Designing a small binder for dynein light chain

The target is dynein light chain from Blepharisma stoltei. Its binding site spans several beta strands, a neighbouring helix and nearby loops, and an 89-residue binder meets it with strands, loops and a helix of its own.

Target sequence: MSRIPFAQLKEEAERLVNRLVDESLAEVPYQEDKVESWCSNIPQSIIRNLHEFNKGFKFCATCVITRKNSSSLHINSTCLWNPSLDGFIVVKWENATMHCIINVFAIAL

Starting binder: MKLTIEIDEDEDGKYLRVTVRREGEGAEMPIVILEPKDEPPFTPEQLERLERMLNASQPNVPPELRLKGIRLVQDDDGNVLIIPEDDDN

Folding the sequences together gives this model.
Amino acid sequence: MSRIPFAQLKEEAERLVNRLVDESLAEVPYQEDKVESWCSNIPQSIIRNLHEFNKGFKFCATCVITRKNSSSLHINSTCLWNPSLDGFIVVKWENATMHCIINVFAIAL
Amino acid sequence: MKLTIEIDEDEDGKYLRVTVRREGEGAEMPIVILEPKDEPPFTPEQLERLERMLNASQPNVPPELRLKGIRLVQDDDGNVLIIPEDDDN
């Protein structure tokens, strides 16, 4: 009865998150009136896609979008999180006008 | 600034969706949990693990959007609610 730790899926999950954010935002300038919908829809899409192919986990996601030229956005994922099967990723994404930061949390069943 | 918790179903009625949004000018940090309706809800132990991860991730959030403390509870219908530390007003 062997379960797969999230660490084995991390790179694939990071690629998926980057792809989904790119599909939503890559050529789109920052628009204040769109931020609420982006921050709601993007993490939902991420969780749905992850869950379809990773049934051994429950997922939670957060999404932060900020306009470039706000305060310094210096984010390091230096916290070591170890129960052995759970995991999380932080994806830092940007285009010319905005930053998008996605956290995904995976809780092994 | 106020936090809004919305609980609803997705378009297909196959997931319960919990979204917590900050209401405020230009600042959004939704925490989104999708709970498949045909799967068991989080156990208390799973919620504790998620709570610790959410709190440990706060340094990765811009300072103006950080929550000081996050507690997760599950209501009688199985929905996960996010209870942040109160603001100063």
């Amino acid at each position: 009865m062997s379960r797969i730790p999230f660490a084995q899926l991390k790179e694939e999950a990071e690629r998926l998150v980057n792809r989904l954010v790119d599909e939503s935002l890559a050529e789109v300038p920052y628009q204040e009136d769109k931020v609420e919908s982006w921050c709601s829809n993007i993490p939902q899409s991420i969780i749905r896609n992850l869950h379809e192919f990773n049934k051994g986990f429950k997922f939670c996601a957060t999404c932060v979008i900020t306009r470039k030229n706000s305060s310094s956005l210096h984010i390091n994922s230096t916290c070591l999180w170890n129960p052995s099967l759970d995991g999380f990723i932080v994806v830092k994404w940007e285009n010319a006008t905005m930053h998008c930061i996605i956290n995904v949390f995976a809780i092994a069943l | 600034m106020k936090l809004t918790i919305e609980i609803d179903e997705d378009e297909d009625g196959k997931y319960l969706r919990v979204t917590v949004r900050r209401e405020g000018e230009g600042a959004e940090m939704p925490i989104v949990i999708l709970e498949p309706k045909d799967e068991p809800p989080f156990t208390p132990e799973q919620l504790e693990r998620l709570e610790r991860m959410l709190n440990a991730s706060q340094p990765n959030v811009p300072p103006e959007l950080r929550l000081k403390g996050i507690r997760l509870v599950q209501d009688d219908d199985g929905n996960v609610l996010i209870i942040p530390e109160d603001d100063d007003n």

Each step makes one mutation in the working design, the best binder so far. All structures and outcomes here are computed predictions, untested by experiment.

Problem: Should P41Q, in a binder loop, bind the target worse than the starting design?

Solution: Yes, it is predicted to bind worse, so proline stays. Both residues only graze target K58, leaving the loss unexplained by contacts. Proline's rigidity may help shape the loop.

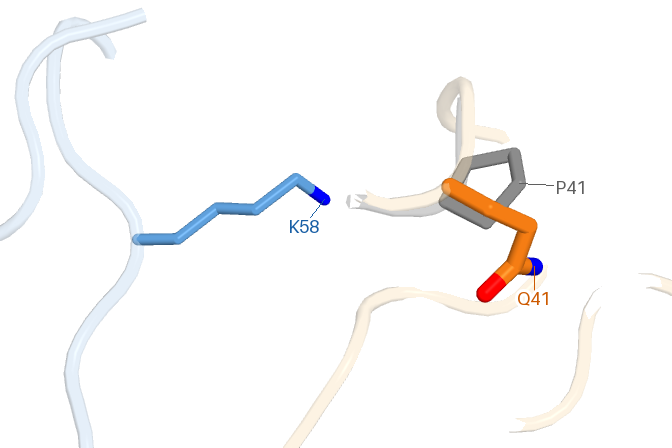
P41Q beside target K58, with the old side chain gray, the new one orange and target residues blue. Here and below, any dashes link polar atoms that lie close in one sampled model; the text counts only contacts that most of the models share.

Problem: Would P30A, in the binder's third strand, change binding?

Solution: Yes, predicted binding is far stronger, and P30A joins the working design. Alanine keeps proline's contact with target C39 and adds a backbone hydrogen bond to the backbone of target C63. Proline lacks the amide hydrogen used in strand pairing, so supplying it probably completes the pairing here. Binder G26 also gains a backbone bond with target R67, although binder M53 loses contact with target W81 and G87.

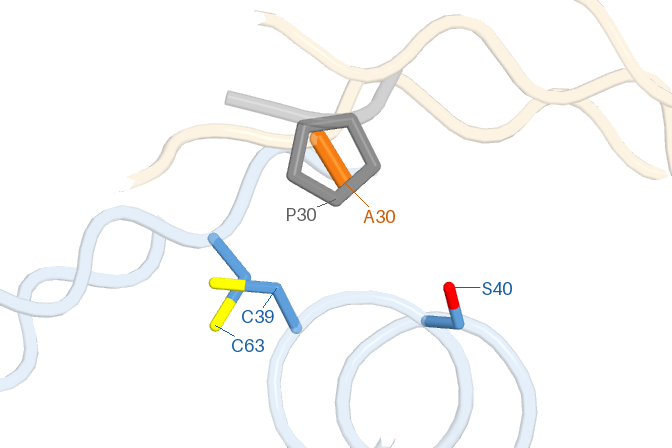
P30A with target C39, S40 and C63.

Problem: Does A27G, earlier in that strand, gain or lose affinity?

Solution: It gains predicted affinity and is carried forward alongside P30A. Alanine rests against target T66, whereas glycine hydrogen-bonds through its backbone to target Y30, perhaps helped by its greater flexibility. Elsewhere, binder Y15 trades target Q44 and I47 for H51, so the benefit may not be entirely local.

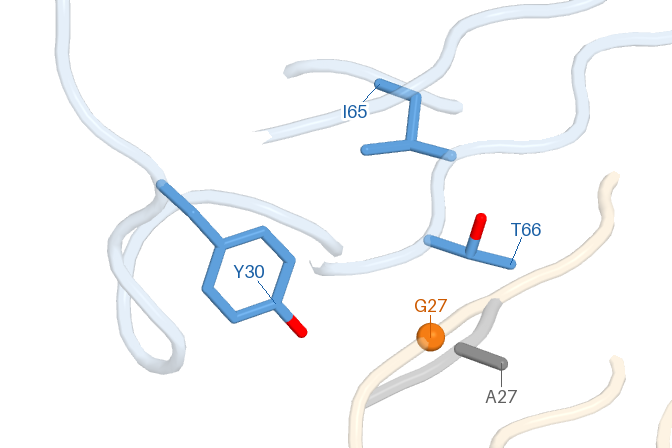
A27G with target Y30, I65 and T66.

Problem: With E28L in the third strand, does the binder hold on as well as before?

Solution: Yes, about as well in the model, so the working design stands. Both residues touch target V35, E36 and C39 and pair with the backbone of I65. Removing a negative charge near target E36 brings no evident benefit.

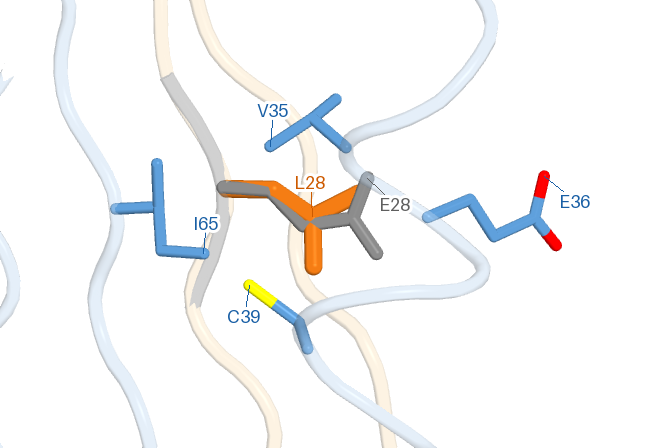
E28L with target V35, E36, C39 and I65.

Problem: What would you anticipate from F42W, in the loop before the binder's helix?

Solution: Essentially no change is predicted, and phenylalanine stays. The larger ring keeps contact with target K58 and reaches F59 and I107, but binder E35 loses its salt bridge to K58. These changes may offset each other.

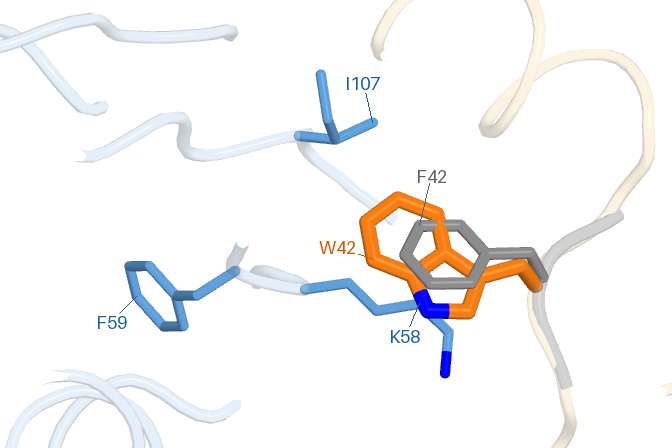
F42W with target K58, F59 and I107.

Problem: Should S57A, in the binder's helix, bind worse than the working design?

Solution: No, its computed binding is similar, and serine remains. Alanine preserves the contact with target F105 and adds F88. A methyl group suits these aromatic neighbours, yet offers no clear advantage.

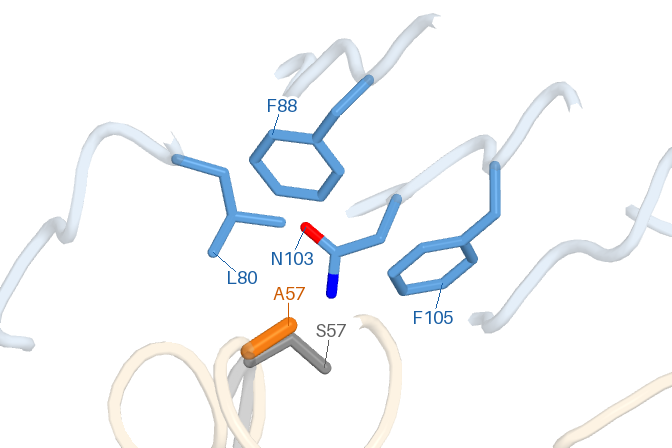
S57A with target L80, F88, N103 and F105.

Problem: Would M53L, also in that helix, make the design bind any differently?

Solution: No, essentially no difference is expected, so methionine is retained. It lies against target F88 and F105, while the shorter, branched leucine keeps only F105. Reaching F88 from here appears dispensable.

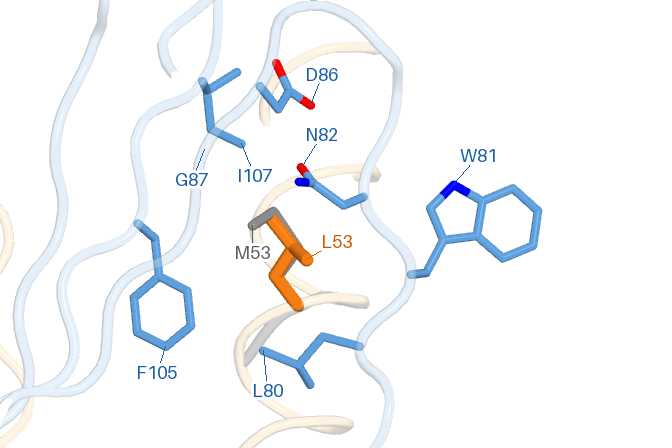
M53L amid target residues including W81, G87, F105 and I107.

Problem: Does the binder gain or lose affinity with the loop mutation D12S?

Solution: Neither; predicted affinity is about level, and the step is set aside. Aspartate's salt bridge with target R48 gives way to a glancing contact. Binder D10 also pairs with R48, which may cushion the loss.

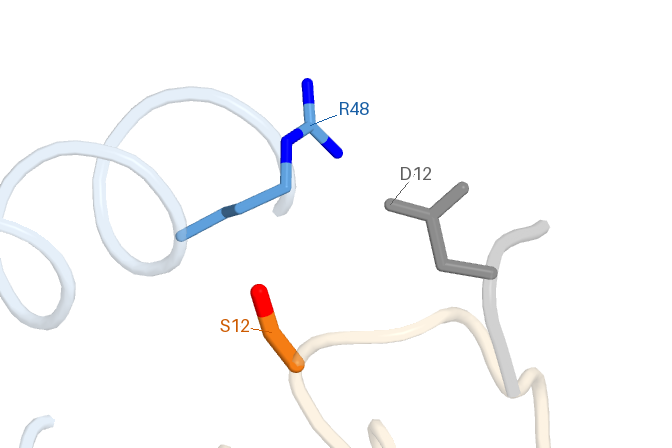
D12S near target R48, with the old binder laid onto the new pose.

Problem: Does V32Q, in the binder's third strand, hold the target as well as before?

Solution: Yes, the modelled hold is comparable, and valine stays. Valine nestles against target P43 and I47. Glutamine keeps P43, exchanges I47 for Q44, and hydrogen-bonds to the target backbone at S40 and Q44, possibly compensating for lost hydrophobic contact. Both pair with the backbone of target A61.

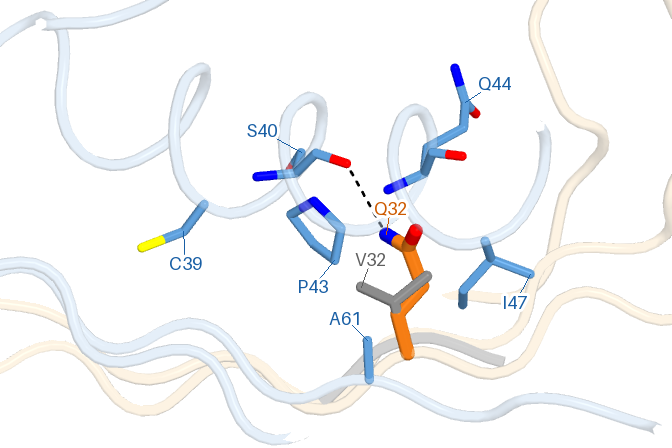
V32Q with target S40, P43, Q44, I47 and A61.

Problem: What outcome would you expect from Q46G in the binder's helix?

Solution: Predicted binding hardly changes, so glutamine remains. Removing the side chain nearly abolishes its contact with target I107, but binder F42 now meets I107 and may fill in.

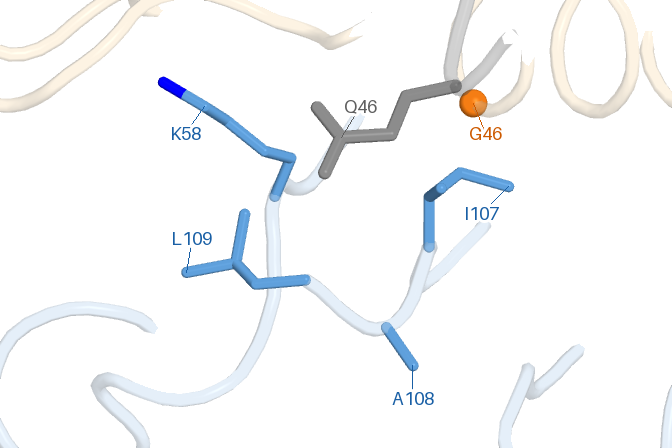
Q46G with target K58, I107, A108 and L109.

Problem: Should E28V, back in the third strand, bind worse than the working design?

Solution: No, it is expected to bind about equally, and glutamate stays. Valine gives up target E36 but retains V35, C39 and the backbone bond with I65. As with leucine, the shared contacts seem to matter more than charge.

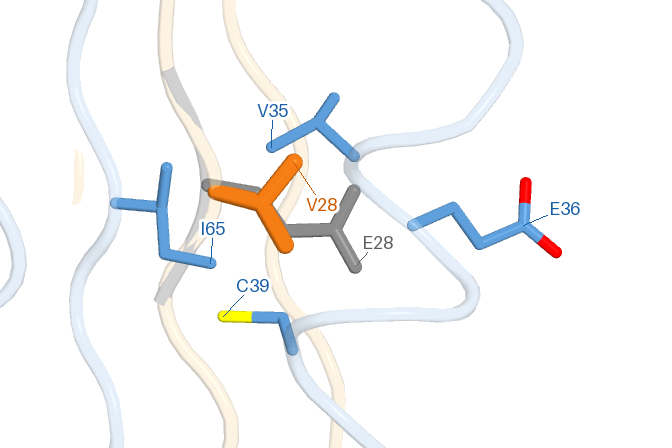
E28V with target V35, E36, C39 and I65.

Problem: Would E64I, in the loop after the binder's helix, alter binding?

Solution: Not appreciably in the prediction, and it is not adopted. Glutamate only skims target L73, and isoleucine finds no lasting partner, so its hydrophobic surface apparently goes unused.

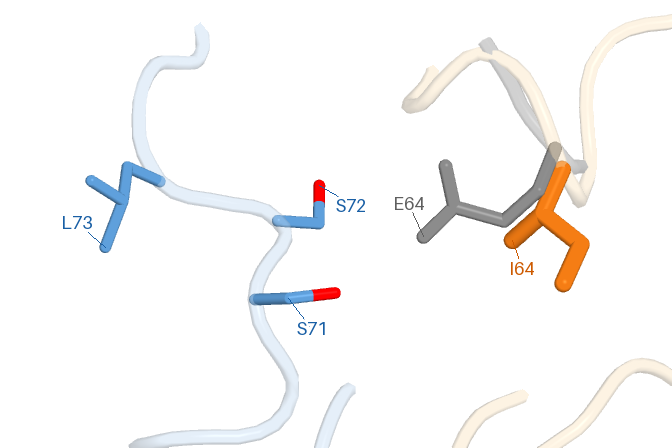
E64I with target S71, S72 and L73.

Problem: Is affinity gained or lost with E39L, in the loop following the binder's third strand?

Solution: Neither; computed affinity is much the same, and glutamate is kept. Its hydrogen bond to target H51 is replaced by leucine's contacts with H51, K58 and L109. Meanwhile, binder D10 and D12 lose their salt bridges to target R48, possibly cancelling any gain.

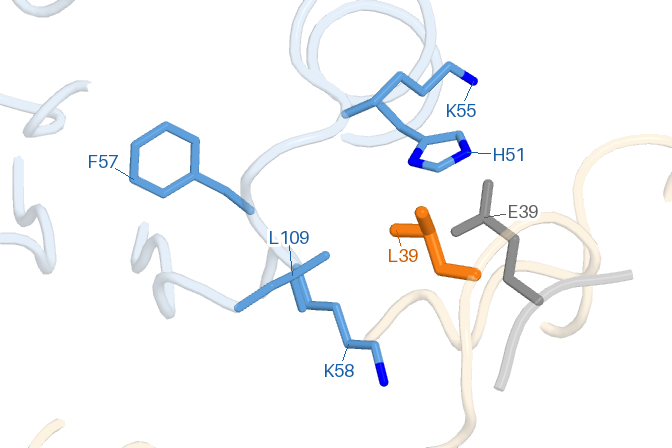
E39L with target H51, K55, F57, K58 and L109.

Problem: With A30V in its third strand, does the binder still hold on as well?

Solution: Yes, about as well by prediction, so alanine stays. Valine likewise touches target C39 and bonds to the backbone of C63. This supports the idea that replacing proline helps through the backbone, rather than through anything unique to alanine.

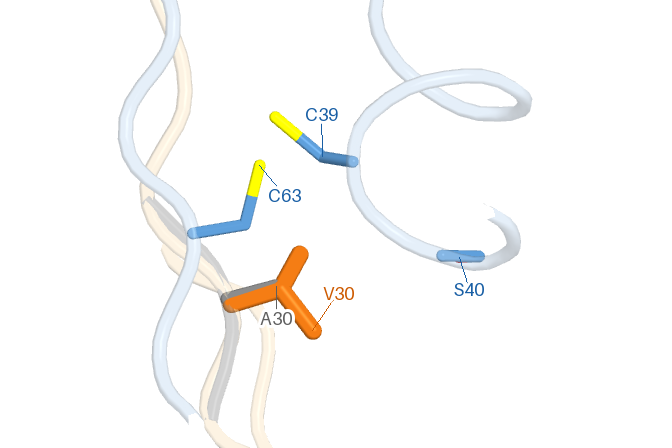
A30V with target C39, S40 and C63.

Problem: If you tried Q46H in the binder's helix, what would you anticipate?

Solution: Essentially unchanged binding is predicted, and the working design stands. Histidine leans on target I107 as glutamine does. Since glycine is also tolerated, this side chain probably contributes little.

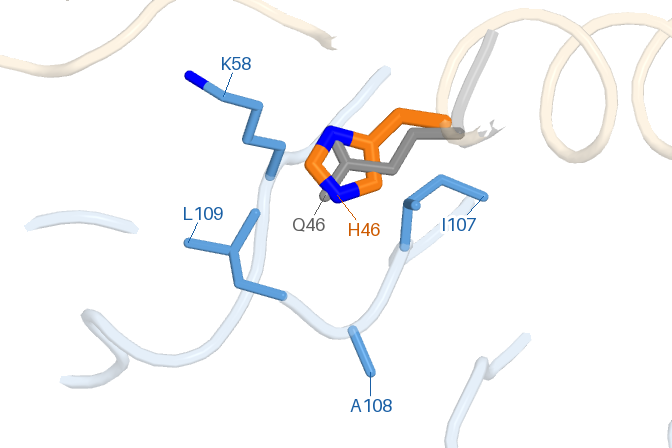
Q46H with target K58, I107, A108 and L109.

Problem: Should G24S, in the binder's second strand, bind worse than the working design?

Solution: No, modelled binding is about the same, and glycine remains. Either residue merely brushes target E32, suggesting a peripheral position.

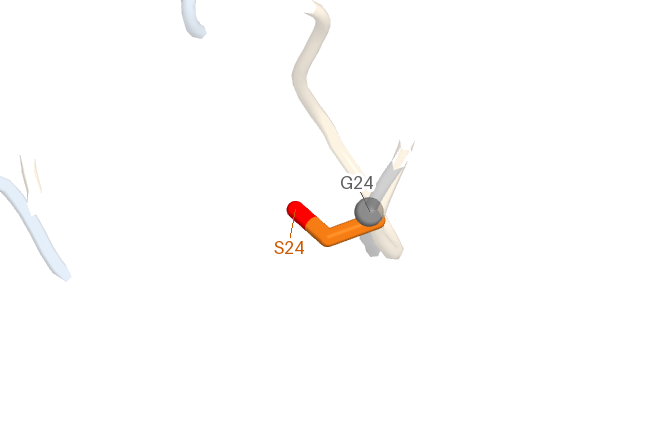
G24S, with no target residue close enough to be drawn.

The best design overall carries P30A and A27G and is predicted to bind far better than the starting binder, with a confidently modelled interface.

Final binder: MKLTIEIDEDEDGKYLRVTVRREGEGGEMAIVILEPKDEPPFTPEQLERLERMLNASQPNVPPELRLKGIRLVQDDDGNVLIIPEDDDN

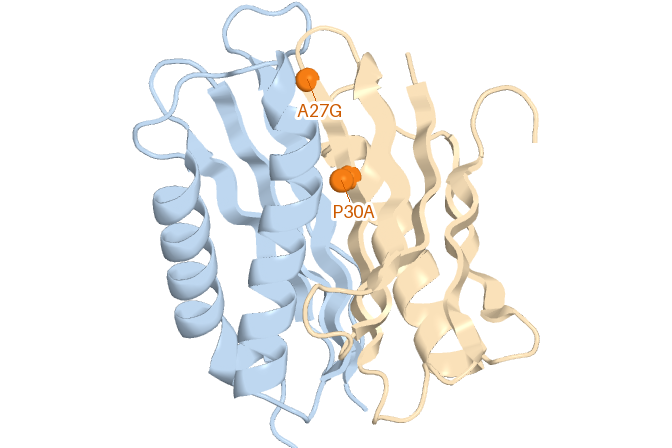
The final complex, with the target pale blue, the binder pale orange and side chains that differ from the start as orange spheres.

For this target, the predictions favor a binder strand whose backbone is free to pair with the target's. Binder residues 32, 30 and 28, together with loop residue 26, bond to target A61, C63, I65 and R67, respectively. Alanine or valine suits position 30, and glycine is preferred to alanine at 27. With pairing intact, position 28 accepts glutamate, leucine or valine, and 32 accepts valine or glutamine.

Around that strand, the modelled interface is largely hydrophobic. Binder M29, I31, I33 and L34 meet target V64, T62, C60 and I47, while binder L50, M53 and L54 cover target F105. Salt bridges join binder D10 and D12 to target R48, binder E35 to target K58, and binder R49 to target D86. Of these binder positions, only 12 and 53 are varied, so the others' preferences are inferred from structure alone.

The predictions argue against proline at binder position 30, where the backbone can donate a hydrogen bond, and against exchanging the loop proline at 41 for glutamine. Extra bulk or hydrophobicity at loop positions 39, 42 and 64 earns no predicted gain.